The starting design is a 63-residue helical minibinder that rests its second and third helices against a bacterial carbonic anhydrase/acetyltransferase.

Target sequence: MENNHIFLAGGAVVAGDVTLGENVGIWYNAVVRGDTNSIVIGSNTNVQDNATLHTDKDYKLHIGEGVTIGHNAVVHGCIVGDNTVIGMGSILLSGAVVGKDCIIGAGALVTGKMKIPDGSLVMGSPAKIVRPLMKHEIETNRENAIHYVDLMKASQNIT

Starting binder sequence: GYEDMTPEQLLALQDEMASTDDRDVDRFIELSKLLAKQSDKMSKAQLRRFIAAEEQFFMKVAQ

Folding the sequences together gives this model.
């Protein structure tokens, strides 16, 4: 890795056509597999424990900057805008488009036809757009991403 | 439209949202949108209660 400050925790797998920005953390047992199509992950994004990032023949995976991908999430062949939080255990199916500054609630199922506007709260299985995010929620998303960047840097510096 | 609410009106609306039948998803979403427009008038405790109610509701209706 050339000066990107990439963190790969134990059991993490990064395979195939994957492009990682600066300060990307791929945490314990997460799988990022760009073998069917390409994956791009923007700077300051964290991919938490046991998350699975994969693609389809017709659907690349594009994840923006400062995105949080929670534990056990499945993010498959979709577009995720900057500063979005993908809740733990949620599933994003190929073709979905999630805007910037969103929250995908824990356990939500985002189907491939969904186009989620910037600043949306999305919950449920199948998912529904509930409301716009409040300003504090957008700020909390940003703080969470920064926290994970600090955490991975602290982990690297100790050893 | 957008409505200005007193603290007492906000609490009453949060209680209505919390008591919304778990099958009435459209009503719950309508109340969530209305309350979110008033979020700058909520205390930290009221914000936590509001967010928790949304999470609890959608945990019930998840299939």
């Amino acid at each position: 890795m050339e000066n990107n400050h990439i963190f790969l925790a134990g059991g993490a797998v990064v395979a195939g056509d994957v492009t990682l920005g600066e300060n990307v953390g791929i945490w314990y047992n997460a799988v990022v597999r760009g073998d069917t199509n390409s994956i791009v992950i923007g700077s300051n994004t964290n991919v938490q424990d046991n998350a699975t990032l994969h693609t389809d023949k017709d659907y690349k995976l594009h994840i923006g900057e400062g995105v949080t991908i929670g534990h056990n999430a499945v993010v498959h062949g979709c577009i995720v805008g900057d500063n979005t939080v993908i809740g733990m255990g949620s599933i994003l199916l190929s073709g979905a488009v999630v805007g910037k500054d969103c929250i995908i609630g824990a356990g939500a199922l985002v189907t491939g036809k969904m186009k989620i506007p910037d600043g949306s709260l999305v919950m449920g299985s199948p998912a529904k757009i509930v409301r716009p995010l409040m300003k504090h929620e957008i700020e909390t998303n940003r703080e969470n991403a920064i926290h994970y960047v600090d955490l991975m840097k602290a982990s690297q510096n100790i050893t | 439209g957008y409505e200005d609410m007193t603290p007492e009106q906000l609490l009453a609306l949060q209680d209505e949202m919390a008591s919304t039948d778990d099958r009435d998803v459209d009503r719950f979403i309508e109340l969530s949108k209305l309350l979110a427009k008033q979020s700058d008038k909520m205390s930290k405790a009221q914000l936590r209660r509001f967010i928790a109610a949304e999470e609890q509701f959608f945990m019930k209706v998840a299939q």

On binder helix 2, Val25 and Ile29 lie against target Lys128, with Ile29 also reaching Val130, while Lys33 meets target Arg131 and Ser39 meets target Met134. On helix 3, Leu47, Phe50 and Ile51 gather around that same Met134, a loop residue. Phe50 and Glu54 engage target Arg131, Glu55 and Phe58 touch target Met123, and Phe58 also reaches Val130. Every structure and binding outcome here is computed rather than measured.

Problem: Binder Ile29 rests on target Lys128 and Val130, and binder Glu54 forms a salt bridge with target Arg131. How does I29W with E54D look for binding?

Solution: Poor; predicted binding deteriorates sharply, and no reliable pose emerges. Tryptophan may crowd the target strand, or the shorter aspartate may fall short of the arginine, but the two effects cannot be separated.

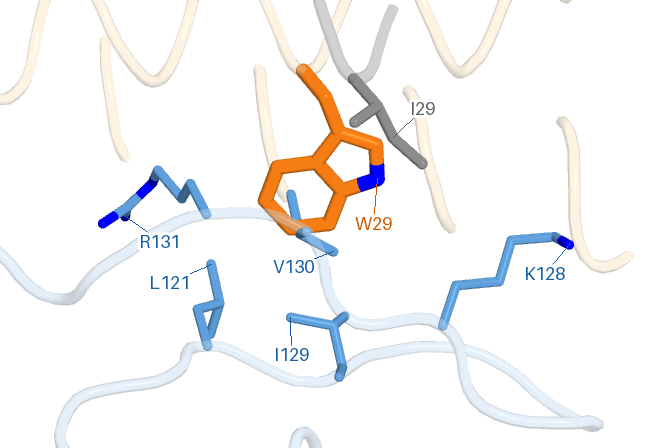
I29W laid onto the earlier pose near target Lys128 and Val130, with the old side chain gray, the new one orange and target residues blue. Throughout, dashed lines are the polar contacts of just the one model drawn; a bond that most other predictions lack is treated as absent in the text.

Problem: Ala36, on binder helix 2, only grazes target Arg131 and Met134. Does A36F help or hurt?

Solution: It helps predicted binding, and this design becomes the running best. Phe36 lies across target Arg131, Pro132, Leu133 and Met134, so the ring probably covers surface that a methyl group leaves exposed.

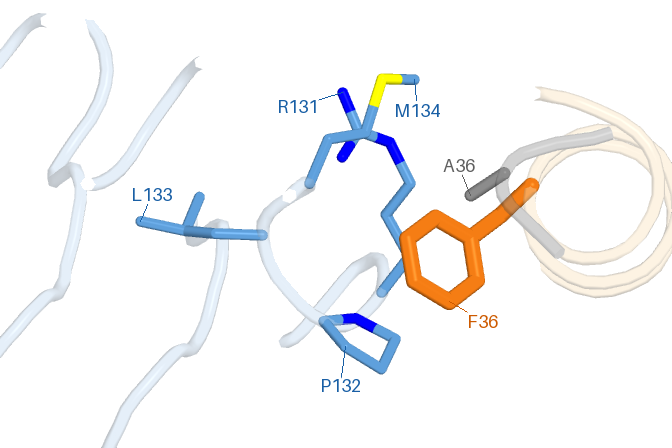
A36F beside target Arg131, Pro132, Leu133 and Met134.

Problem: Binder Glu54 pairs with target Arg131, while binder Phe58 sits against target Met123, Gly124 and Val130. Is the design with E54V and F58M affinity-enhancing, affinity-reducing or neutral?

Solution: Strongly affinity-reducing, by prediction, with the binder's placement left uncertain. Valine cannot form the salt bridge and methionine lacks the ring's flat face. Either loss could be responsible.

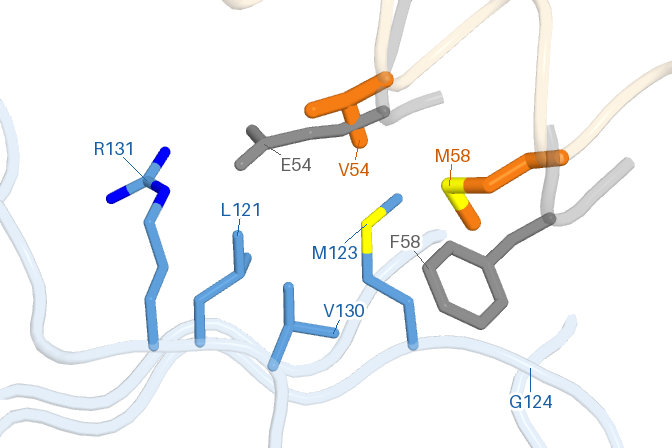
E54V and F58M laid onto the earlier pose near target Met123, Val130 and Arg131.

Problem: Phe50, on binder helix 3, touches both Arg131 and Met134 of the target. What is the verdict on F50L?

Solution: Detrimental. Modelled binding is weaker than for the running best, and the pose is doubtful. Leucine is still hydrophobic, but may be too small to span both target side chains.

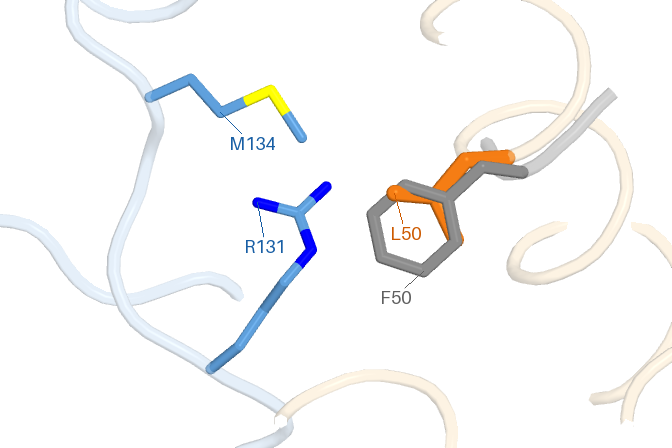
F50L beside target Arg131 and Met134.

Problem: The ring of binder Phe58 meets target Met123, Gly124 and Val130. Would F58Y disrupt binding?

Solution: Yes, binding is predicted to be severely disrupted, with no dependable pose. Tyrosine adds only a hydroxyl, which suggests that this largely nonpolar patch lacks either room or a hydrogen-bond partner for it.

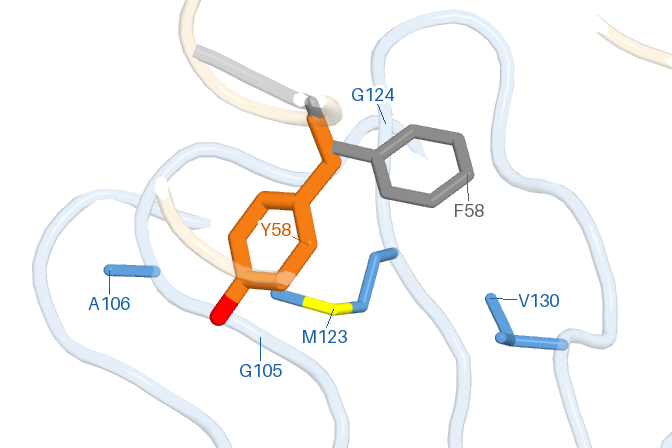
F58Y laid onto the earlier pose near target Gly105, Ala106, Met123, Gly124 and Val130.

Problem: Binder Phe58 presents an uncharged ring to target Met123, Gly124 and Val130. How does F58K look for binding?

Solution: Poor; computed binding falls steeply, and the binder finds no convincing position. Lysine probably pays a heavy price for bringing a charge onto the nonpolar patch, and it gives up the ring's shape too.

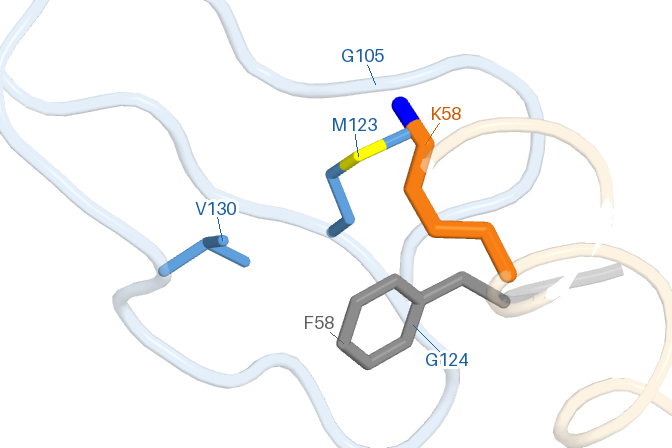
F58K laid onto the earlier pose near target Met123, Gly124 and Val130.

Problem: In the running best, binder Val25 just brushes target Lys128, and binder Ile29 contacts target Lys128 and Val130. Do V25W and I29Y together help or hurt?

Solution: They hurt predicted binding badly, and the new contacts cannot be trusted. Two large aromatics a turn apart may hold helix 2 away from the target strand, though either one might do so alone.

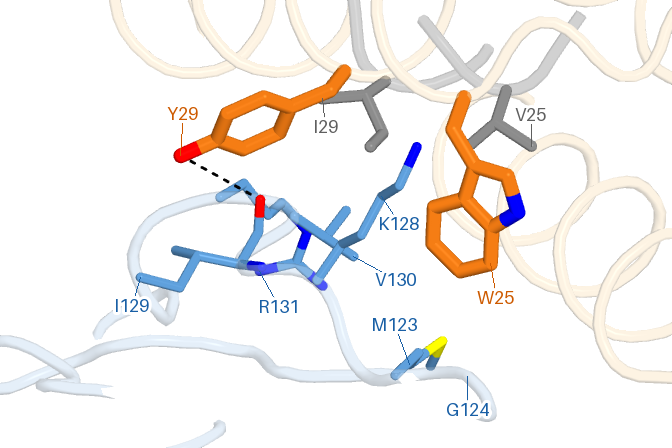
V25W and I29Y near target Lys128, Ile129 and Val130.

Problem: Binder Tyr2 sits in a loop with no lasting target contact, and binder Leu47 leans on target Met134. Classify the design with Y2E and L47K as affinity-enhancing, affinity-reducing or neutral.

Solution: Affinity-enhancing, as modelled, so both mutations join A36F in the running best. Glu2 makes no steady contact, Lys47 still meets Met134, and binder Phe58 loses its contact with target Gly124. Lysine's hydrocarbon stem may stand in for leucine, but the contacts do not explain the gain or assign it to either mutation.

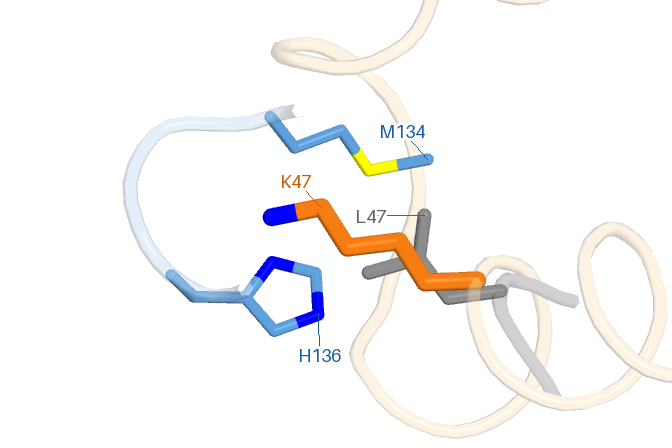
L47K beside target Met134 and His136.

Problem: Ile51, on binder helix 3, presses against target Met134. What is the verdict on I51Y?

Solution: Highly detrimental to predicted binding, with no credible pose. Several binder side chains already surround Met134, so a long ring with a polar tip may not fit among them.

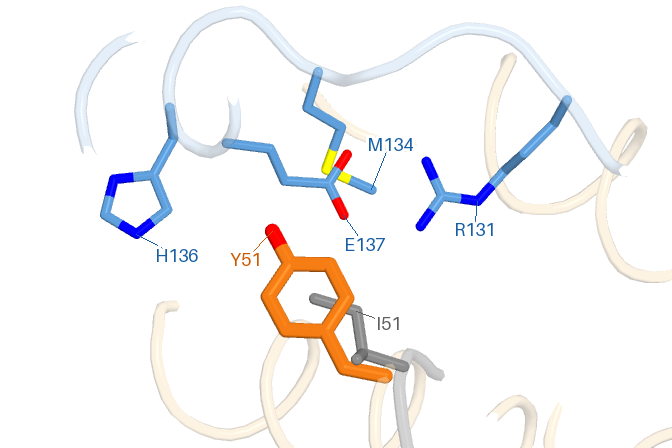
I51Y near target Arg131, Met134, His136 and Glu137.

Problem: Binder Lys33 lies along target Val130 and Arg131, and binder Lys47 along target Met134. Would K33L with K47T disrupt binding?

Solution: No, computed binding looks undisturbed, and the running best stays. Leu33 keeps the Arg131 contact but not Val130, while Thr47 still touches Met134. Neither positive charge appears essential.

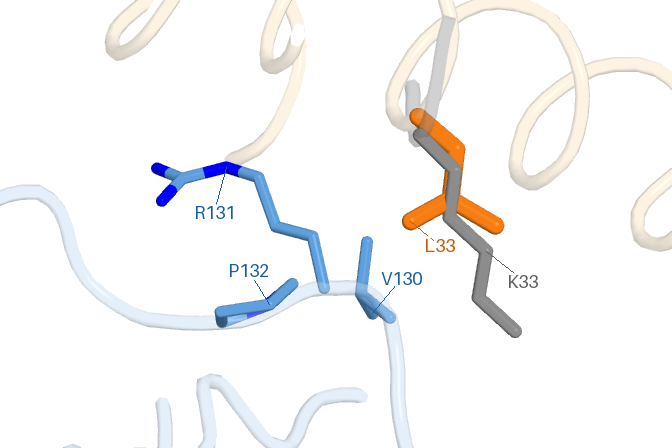
K33L beside target Val130, Arg131 and Pro132.

Problem: On binder helix 2, Lys33 contacts target Val130 and Arg131, and Ser39 contacts target Met134. How does K33D with S39V look for binding?

Solution: Poor; binding is expected to deteriorate greatly, and the pose is unresolved. An acid near Arg131 might seem attractive, but aspartate is short and unfavorable in helices. Alternatively, the branched valine may crowd Met134.

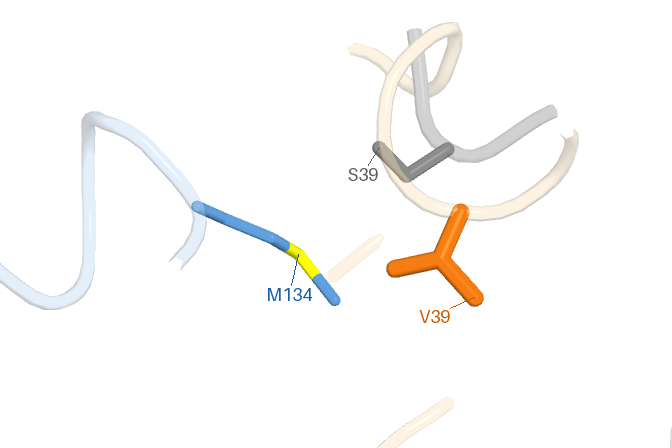
S39V laid onto the earlier pose beside target Met134.

Problem: Binder Lys33 meets target Val130 and Arg131, while binder Phe58 covers target Met123 and Val130. Do K33I and F58G together help or hurt?

Solution: They hurt modelled binding severely, leaving no reliable placement. Glycine removes the ring and can loosen a helix. Given the other results at position 58 it is the likelier cause, although K33I is not tested alone.

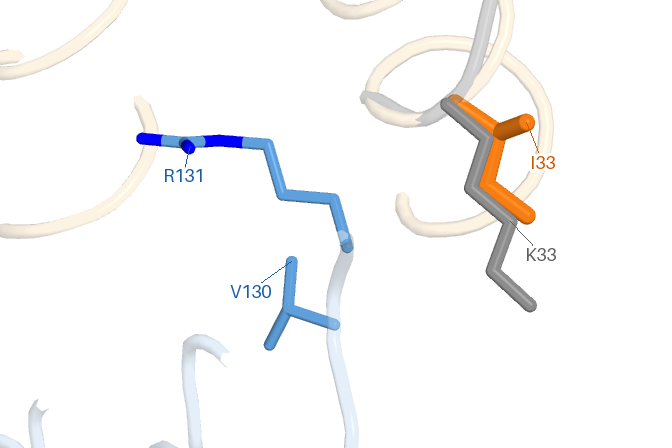
K33I laid onto the earlier pose beside target Val130 and Arg131.

Problem: Binder Phe36 spans target Arg131 through Met134, and binder Lys47 touches Met134. Classify the design with F36N and K47I as affinity-enhancing, affinity-reducing or neutral.

Solution: Neutral in the prediction, so neither mutation is kept. Asn36 contacts Arg131 and hydrogen-bonds to the backbone of target Pro132, while Ile47 meets target His136 instead of Met134. These new interactions may offset the loss of the ring.

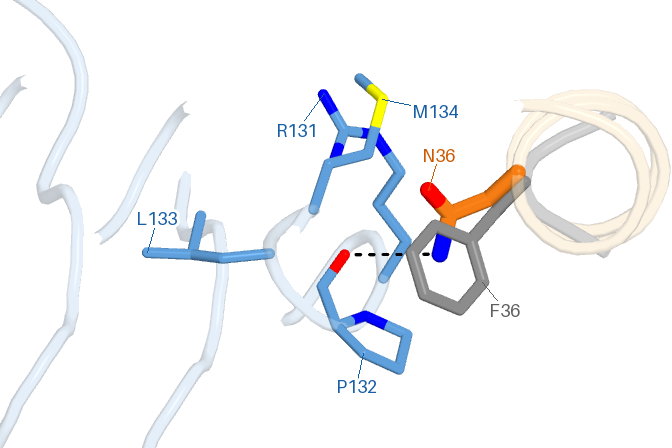
F36N beside target Arg131, Pro132, Leu133 and Met134.

Problem: Binder Glu55 and Phe58 both touch target Met123, and Phe58 also touches target Val130. What is the verdict on E55Y with F58R?

Solution: Detrimental, with a large drop in predicted binding and no trustworthy pose. Arginine, like lysine, probably suits the nonpolar patch poorly, though the bulk of Tyr55 may contribute.

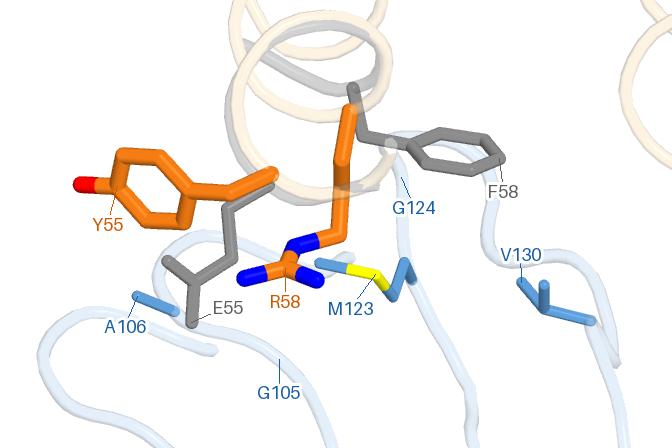
E55Y and F58R laid onto the earlier pose near target Met123, Gly124 and Val130.

Problem: Glu16, on binder helix 1, has no persistent contact with the target. Would E16Q disrupt binding?

Solution: No, modelled binding is about the same, and the running best is unchanged. Gln16 also stays clear of the target, so removing this charge seems to matter little on its own.

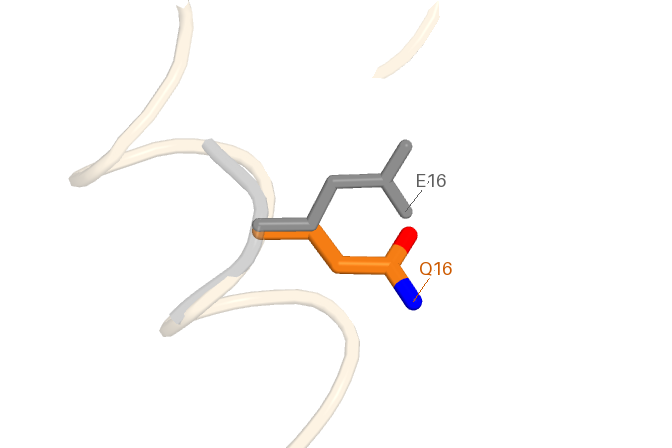
E16Q, with no target residue close enough to be drawn.

Problem: Neither Glu2 nor Glu16 of the binder holds a steady contact with the target. How does E2Y, which restores the starting tyrosine, look for binding when paired with E16Q?

Solution: Promising: predicted binding improves greatly, and this design becomes the running best. Neither new residue engages the target, while binder Lys33 loses its contact with target Arg131 and binder Glu55 its contact with target Met123. The contacts therefore do not explain the gain. Since E16Q alone looks neutral, Tyr2 appears to matter, by itself or with Gln16, perhaps through the binder's fold or overall charge.

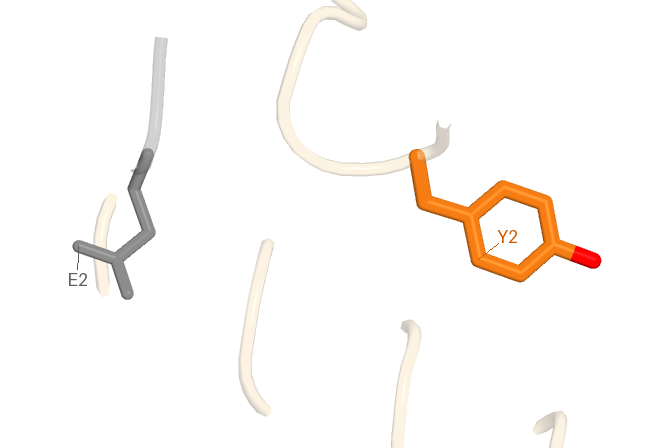
E2Y, with the old binder laid onto the new pose and no target residue close enough to be drawn.

This last design is the best overall. It differs from the start by E16Q, A36F and L47K, has a confidently modelled interface, and is predicted to bind far better.

Final binder sequence: GYEDMTPEQLLALQDQMASTDDRDVDRFIELSKLLFKQSDKMSKAQKRRFIAAEEQFFMKVAQ

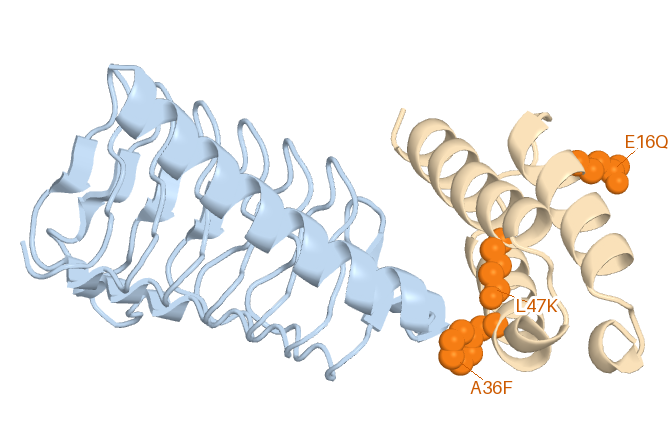
The whole final complex, with the target pale blue, the binder pale orange and the side chains changed by E16Q, A36F and L47K as orange spheres.

The predictions favor a binder that covers two neighboring areas of this target. On the strands, target Met123 and Val130 prefer an unadorned nonpolar ring at binder position 58: tyrosine and lysine each fare far worse than phenylalanine, as does every paired mutation that replaces it. Beside it, the compact Val25 and Ile29 suit target Lys128, and making both aromatic is disfavored.

Around target Arg131 and Met134, the predictions favor binder Phe50 over leucine and Ile51 over tyrosine. Position 36 benefits from reaching farther than alanine, with phenylalanine the supported choice and a hydrogen-bonding asparagine a possible alternative. The small Ser39 and the salt-bridging Glu54 are worth retaining, although they are changed only alongside other mutations.

Binder position 47 appears more permissive. Lysine touches target Met134 and His136 in the final design, but designs carrying threonine or isoleucine hold their predicted binding, as does one with leucine at position 33. Away from the interface, the predictions favor Tyr2 together with Gln16. Above all, they argue against charge or a hydroxyl at position 58, a smaller side chain at 50, and aromatic bulk where compact binder residues already meet the target.